The target is a bacterial DUF192 domain-containing protein.

Target sequence: MPRIRIINLSKNTVLAENAEPADNFFRRLIGLMGSPCLKAGEGLILKPCNSIHTFFMRFPIDVAFIDRENKIVKIYPCLPAWRLSGIFFNSALCLELPAGTLAITRSQAGDTIQLANNP

Starting minibinder: SKEAIIMALPMLFEALQTIFYELQELEEELEEEGEEGEAEKARAIKEEVEKAQQAVHRILQEFLQ

Computed backbone of the complex, before any changes:
């Protein structure tokens, strides 16, 4: 699986060192089922994505919706399990990150994100 | 049953999301080719898919409350 680094260019902070693409619900579910939490430095990239739900999850996560210009449209810090986000039709992808990551990186709507292959 | 709805509606919601993005891509390809009339038709269908996704979203929200 490719390892993707997620960088907040606006704040010069790293959101994830080893994020993985997840292209459907079942792949996301399988990737999270064996873990009591999403580990620091990990993340999931759902592309394309305009809404997410946390049904069947066993821990909270941070969520960020990103538009086609790599700008954060909306964040959900510490979204609990069994919740549903809004729908963001201008979103191109969604990031799912360990709870607390958005706060620590000071990430907010309007920030520019970079996704880069991690060597 | 309530359990079937809880399992099926999230899957339907994600399917509508997929169709939305396929239509968005089609609309953009047609615009790029100068086919503005056909792009507008693709956009009209995409808008109906948006409404469907919003409707399923409302139903799911009711089950969470």
């Amino acid at each position: 699986m490719p390892r993707i680094r997620i960088i907040n260019l606006s704040k010069n902070t790293v959101l994830a060192e080893n994020a993985e693409p997840a292209d459907n619900f079942f792949r996301r579910l399988i990737g999270l089922m064996g873990s009591p939490c999403l580990k620091a430095g990990e993340g999931l990239i759902l592309k394309p994505c305009n809404s997410i739900h946390t049904f069947f999850m066993r821990f909270p996560i941070d969520v960020a919706f990103i538009d086609r210009e790599n700008k954060i449209v909306k964040i959900y810090p510490c979204l609990p399990a069994w919740r549903l986000s809004g729908i963001f039709f201008n979103s191109a992808l969604c990031l799912e990150l360990p709870a607390g990551t958005l706060a620590i990186t000071r990430s907010q709507a309007g920030d520019t994100i970079q996704l880069a292959n991690n060597p | 049953s309530k359990e079937a709805i809880i399992m099926a509606l999230p899957m339907l919601f994600e399917a509508l999301q997929t169709i939305f993005y396929e239509l968005q891509e089609l609309e953009e390809e047609l615009e790029e080719e100068g086919e503005e009339g056909e792009a507008e038709k693709a956009r009209a269908i995409k808008e109906e898919v948006e409404k469907a996704q919003q409707a399923v979203h409302r139903i799911l929200q009711e089950f969470l409350q």

All structures and effects described here are model predictions, untested by experiment.

The first variant puts tryptophan in place of the binder's Phe20, which rests on target Phe89, and alanine in place of Leu64, which touches target Phe55 and Arg83. It is predicted to bind more tightly and becomes the parent sequence. Trp20 and Ala64 keep the respective phenylalanine contacts, and binder Gln65 gains a backbone hydrogen bond with target Trp82. The smaller alanine may let the binder's tail settle closer, though either substitution could be responsible.

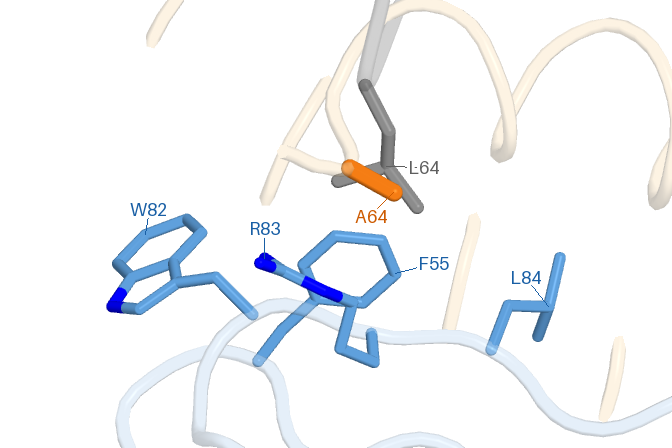
Alanine (orange) in place of Leu64 (gray), with target Phe55, Trp82 and Arg83 in blue. Throughout, dashed lines are the polar contacts of just the one model drawn; the discussion ignores those that don't recur across predictions.

Next come phenylalanine in place of Met7, which touches target Phe56, and arginine in place of Glu14, which forms a salt bridge with target Arg28. The variant ranks lower. Phe7 retains the contact, while Arg14 lies against target Phe25, Arg28 and Leu29 and hydrogen-bonds to the Ser51 backbone. These gains may not repay the lost charge pairing.

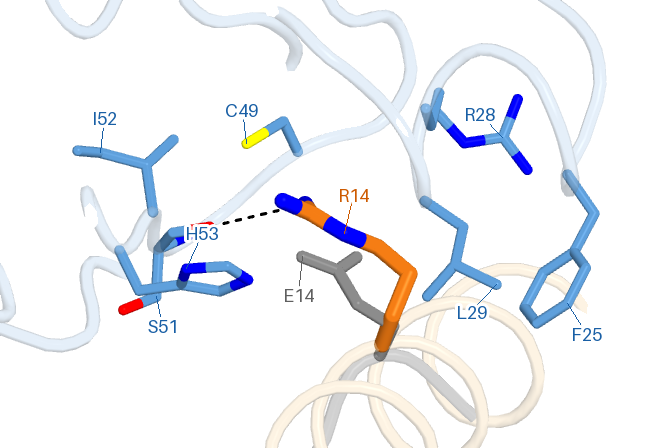
Arginine in place of Glu14, with target Phe25, Arg28, Leu29 and Ser51.

Binder Tyr21 sits against target Pro48, Cys49 and Asn50 and hydrogen-bonds to the nearby backbone, while binder Leu60 touches target Phe55. With phenylalanine in place of Tyr21 and glycine in place of Leu60, predicted affinity increases, and both enter the parent sequence. Phe21 holds the same loop without the hydrogen bonds, and Gly60 hardly reaches the target. Binder Pro10 gains contact with target Met33 and Phe56, so removing bulk may let the helices sit differently.

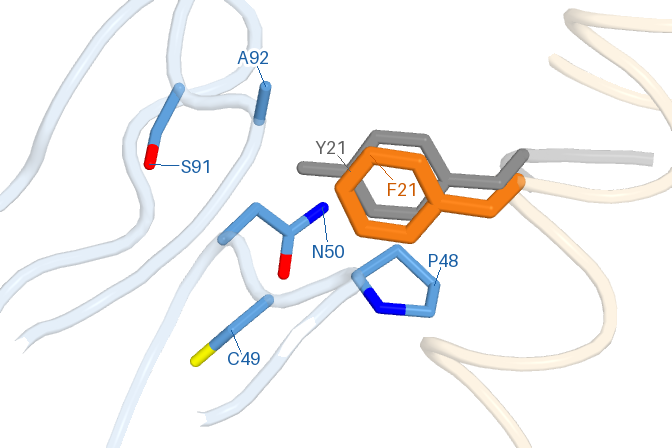
Phenylalanine in place of Tyr21, with target Pro48, Cys49, Asn50 and Ser91.

On the binder's second helix, Gln53 hydrogen-bonds to target Asn50, and His57 touches target Leu84 and Ile87 while bonding to the Ser85 backbone. Threonine in place of Gln53 with tyrosine in place of His57 is disfavored by the calculation. Tyr57 preserves the histidine's interactions, but the shorter Thr53 only grazes target Ile87. Its missing hydrogen bond is one plausible cost.

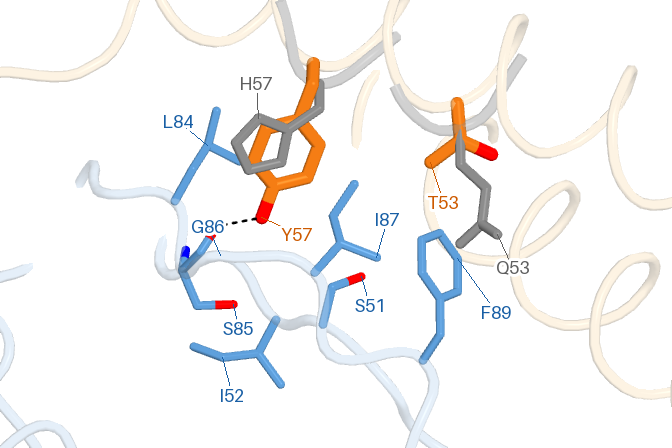
Tyrosine in place of His57 and threonine in place of Gln53, with target Leu84, Ser85 and Ile87.

Another variant has arginine in place of Glu28, the salt-bridge partner of target Arg68, and methionine in place of Ala64, which now only brushes target Phe55, Trp82 and Arg83. It is predicted to bind much more weakly. The new arginine brings positive charges together, and although Met64 contacts target Phe55 and Trp82, binder Gln65 loses its backbone bond. Repulsion and a displaced tail could both contribute.

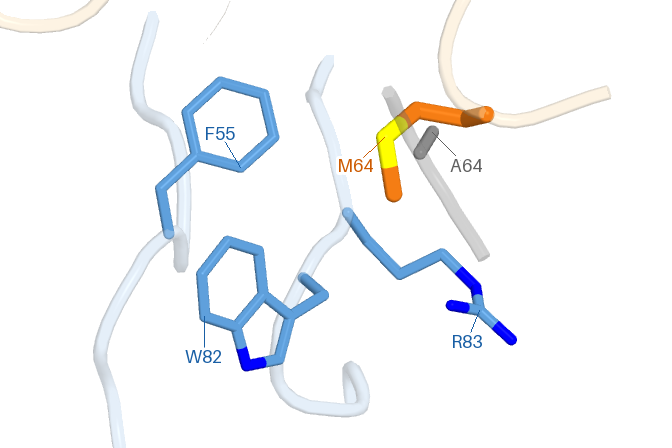
Methionine in place of Ala64, with target Phe55, Trp82 and Arg83.

Binder Ile6 touches target Trp82, and Glu14 now lies along target Phe25 and Leu29 as well as pairing with Arg28. With leucine in place of Ile6 and aspartate in place of Glu14, predicted affinity decreases. Leu6 reaches target Phe56 and Trp82, but Asp14 loses the salt bridge and sits near target Asp23. Aspartate seems too short to deliver its charge to the same spot.

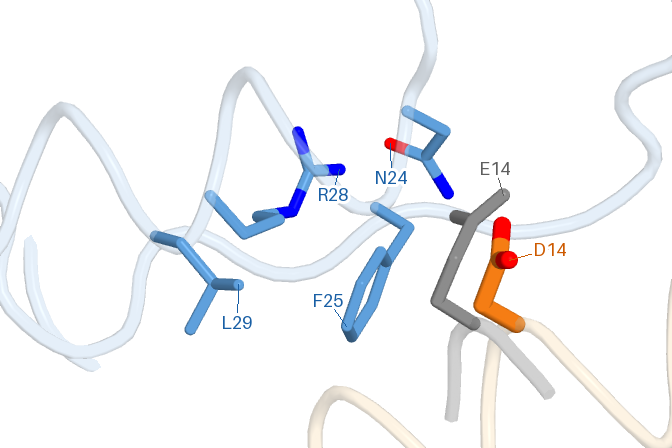
Aspartate in place of Glu14, with target Phe25, Arg28 and Leu29.

The next pair is aspartate in place of Thr18, which touches target Phe25, and phenylalanine in place of Trp20, which touches target Phe89. It ranks far lower. Asp18 finds no lasting partner, while Phe20 still meets the same ring. A charge near a hydrophobic patch may be costly, as may the smaller aromatic surface.

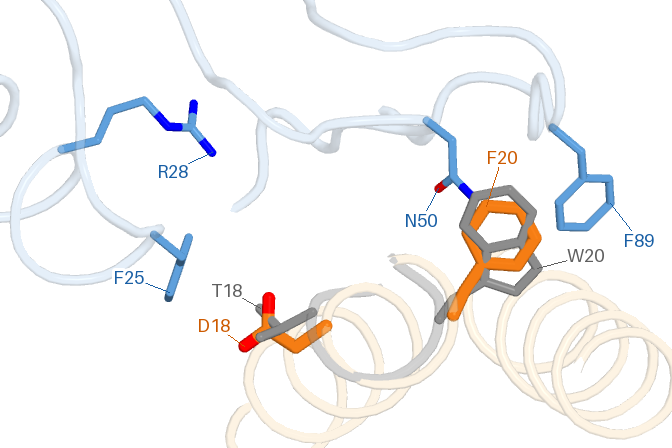
Phenylalanine in place of Trp20 and aspartate in place of Thr18, with target Phe25 and Phe89.

Three substitutions then arrive together: leucine in place of Phe21, tyrosine in place of Gln54 and valine in place of Gly60. Phe21 covers the target's Pro48 loop, whereas Gln54 only skims target Ile87 and Phe89, and Gly60 target Phe55 and Leu84. By the model, this variant is much less likely to bind. No reliable bound arrangement emerges, so contacts cannot tell us which change matters.

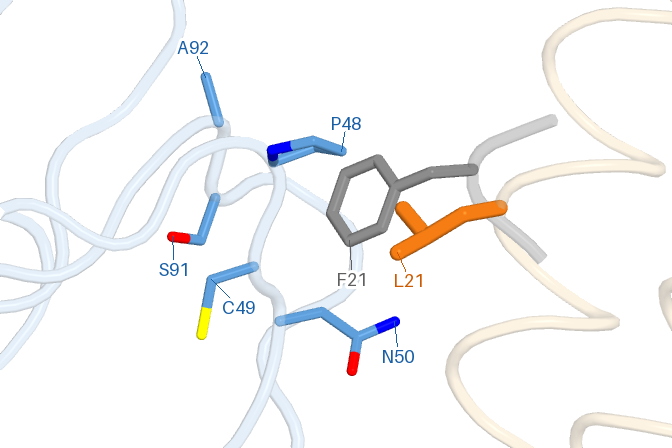
Leucine in place of Phe21, with target Pro48, Cys49 and Asn50.

Binder Pro10 nestles against target Met33, His53 and Phe56, and binder Gln61 against target Leu84. Leucine in place of Pro10 with isoleucine in place of Gln61 leaves predicted affinity about the same, and the parent sequence stays. Leu10 contacts target His53, Phe55 and Phe56, while Ile61 largely lets go of Leu84. Gains and losses may cancel.

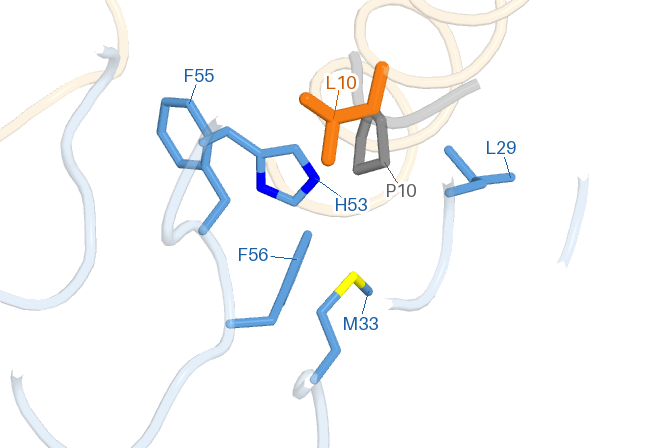
Leucine in place of Pro10, with target Met33, His53, Phe55 and Phe56.

The following variant puts tryptophan in place of Ala15, beside target Phe25, and threonine in place of His57, which engages target Leu84, Ser85 and Ile87. The calculation strongly disfavors it. Trp15 finds no additional partner, and Thr57 loses the backbone hydrogen bond and most of the packing. Threonine probably cannot span the gap to this loop.

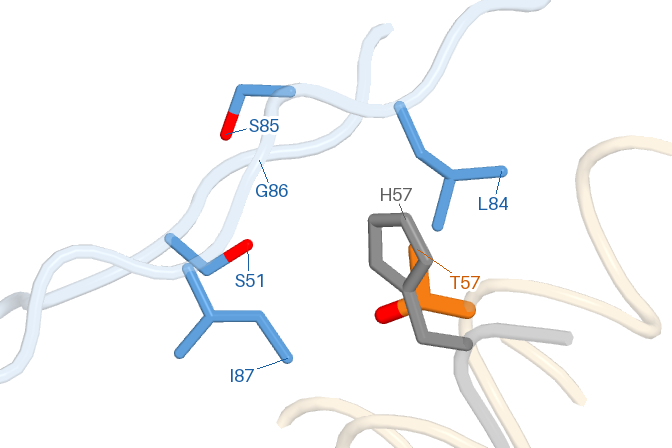
Threonine in place of His57, with target Leu84, Ser85 and Ile87.

Binder Phe13 touches target His53, Phe55 and Leu84, while Phe21 rests on the target's Pro48 loop. Leucine in place of Phe13 with tyrosine in place of Phe21 ranks about level with the parent sequence and is not kept. Leu13 retains only target His53, and Tyr21 restores hydrogen bonds to the backbone of target Cys49, Asn50 and Ser91. Those bonds may offset the lost packing, or both changes may matter little.

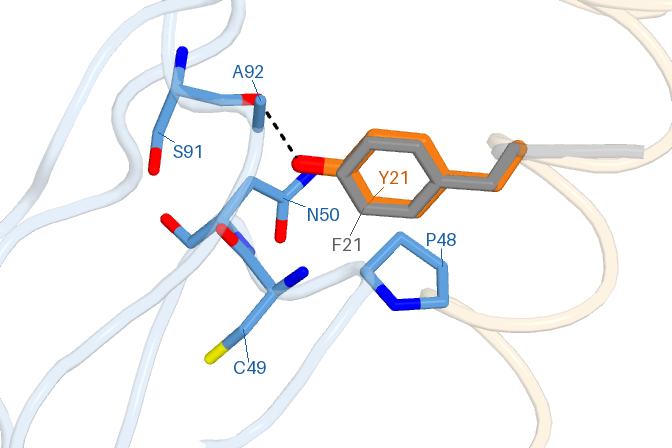
Tyrosine in place of Phe21, with target Cys49, Asn50 and Ser91.

The same two rings, with the same starting contacts, are changed again, with isoleucine in place of Phe13 and valine in place of Phe21. Predicted affinity decreases sharply, and the model cannot place the binder with confidence. Side chains that branch next to the backbone suit helices less well and may fill these sites poorly, though there are no contacts to confirm it.

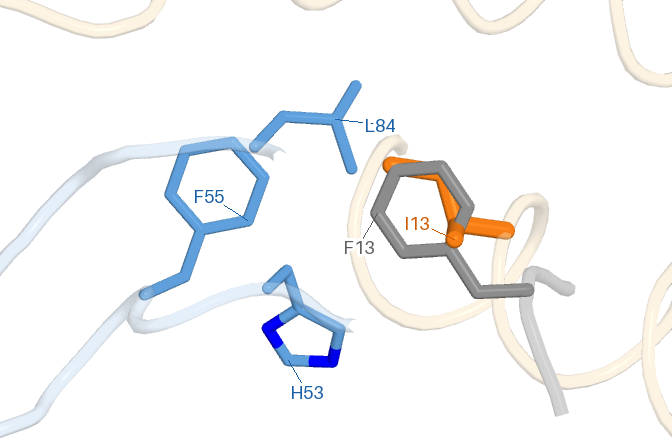
Isoleucine in place of Phe13, with target His53, Phe55 and Leu84.

Next is tryptophan in place of Met7, which touches target Phe56, with tyrosine in place of Glu50, which touches target Phe89. The variant is predicted to bind far more weakly. Both contacts survive, and Tyr50 adds target Ile87. Binder Phe13 shifts from target Phe55 toward Ser51 and Ile52, but the contacts do not explain so large a drop.

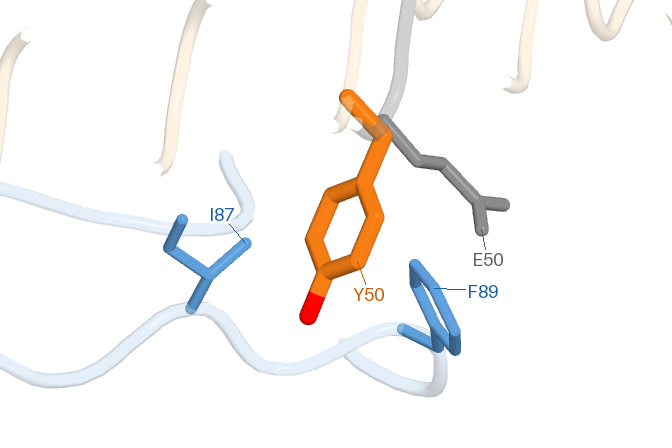
Tyrosine in place of Glu50, with target Ile87 and Phe89.

Target Phe55 and Leu84 lie against binder Phe13 and at the edge of Gly60's reach. With glutamine in place of Phe13 and serine in place of Gly60, the design is much less likely to bind, by the model. Its placement is uncertain, but polar groups plausibly make poor partners for this greasy patch.

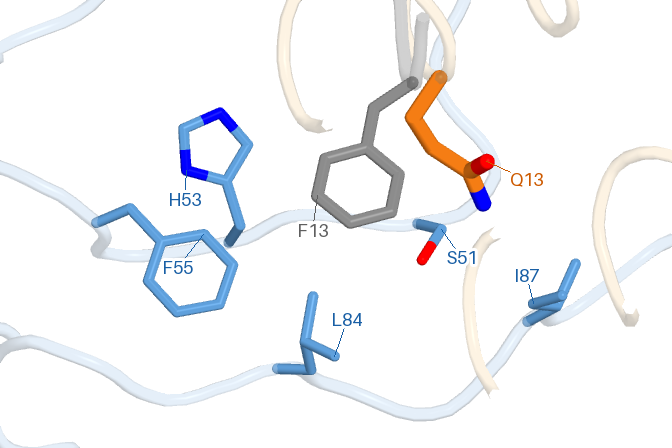
Glutamine in place of Phe13, overlaid on the parent sequence's pose, with target His53, Phe55 and Leu84.

Another variant combines phenylalanine in place of Gln24, which grazes target Phe89, with tyrosine in place of His57, the partner of target Leu84, Ser85 and Ile87. It ranks far lower. Phe24 meets target Arg68, and Tyr57 lies along the loop, this time without the hydrogen bond. Both variants carrying Tyr57 lose ground, suggesting that histidine fits better, although neither isolates it.

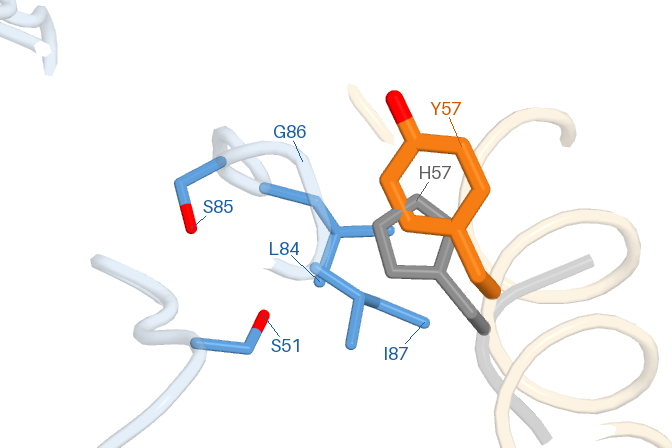
Tyrosine in place of His57, with target Leu84, Ser85, Gly86 and Ile87.

Methionine then goes in place of both Ile6, which contacts target Trp82, and Ala64, which lightly touches that residue and target Phe55 and Arg83. The calculation strongly disfavors the pair. Both methionines reach Trp82, and Met64 also meets Phe55, but binder Phe63 loses its hold on that ring. This also happens in the earlier Met64 variant, hinting that a long side chain here crowds its neighbors.

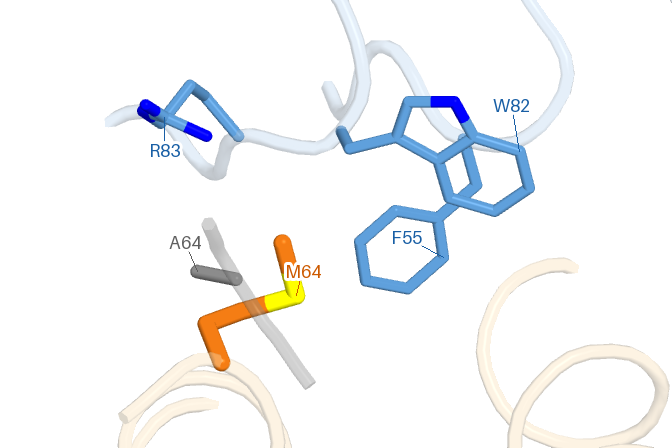
Methionine in place of Ala64, beside target Phe55, Trp82 and Arg83.

Binder Met7 touches target Phe56, Pro10 touches target Met33, His53 and Phe56, and Glu14 pairs with target Arg28. A variant with phenylalanine in place of Met7, leucine in place of Pro10 and arginine in place of Glu14 is predicted to bind more tightly, and all three are kept. Leu10 contacts target His53, Phe55 and Phe56, Arg14 lies along target Phe25, Arg28 and Leu29, and Phe7 makes only glancing contact. Phe7 and Arg14 ranked lower together earlier, and the previous Leu10 variant was neutral. Replacing a proline may reshape the helix to suit the other two, though the intervening changes at binder positions 21 and 60 could also matter.

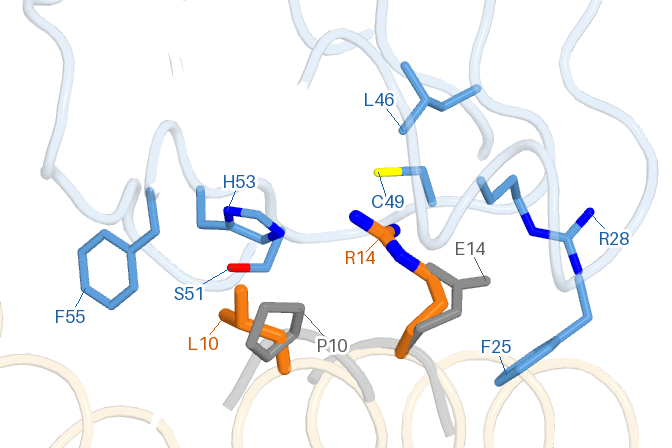
Arginine in place of Glu14 and leucine in place of Pro10, with target Phe25, Arg28, His53 and Phe55.

This variant is the best overall, ranking far above the start with a confidently predicted interface. It carries the substituted residues Phe7, Leu10, Arg14, Trp20, Phe21, Gly60 and Ala64.

Final sequence: SKEAIIFALLMLFRALQTIWFELQELEEELEEEGEEGEAEKARAIKEEVEKAQQAVHRIGQEFAQ

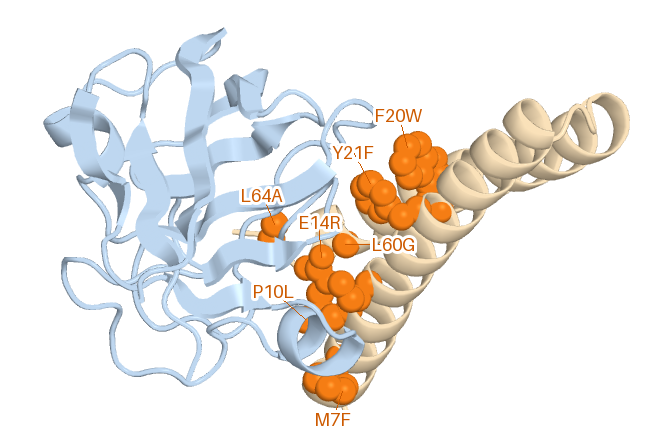
The final complex, with the target pale blue, the binder pale orange and side chains that differ from the start as orange spheres.

For this target, the predictions favor a first helix with a broad hydrophobic face. Binder Leu10 and Phe13 cover the patch around target His53, Trp20 meets target Phe89, and an aromatic ring at position 21 covers the Pro48 loop. Leucine at 13 is tolerated alongside tyrosine at 21. Position 14 appears to need a long side chain to lie along target Phe25, Arg28 and Leu29, with arginine favored only in the combination that includes Leu10.

The favored designs also keep their polar anchors: binder Gln17 to the backbone of target Asn50 and Ser51, Gln53 to target Asn50, His57 to the target's Ser85 backbone, and an acidic Glu28 opposite target Arg68. Small residues at binder positions 60 and 64 seem to help the second helix and tail sit close.

The calculations disfavor variants with a positive charge at binder position 28, aspartate at 14 or 18, glutamine or isoleucine at 13, a nonaromatic residue at 21, threonine or tyrosine at 57, or methionine at 64. Because every substitution comes with at least one other, these are inferred preferences, and a residue disfavored in one combination can still belong in another.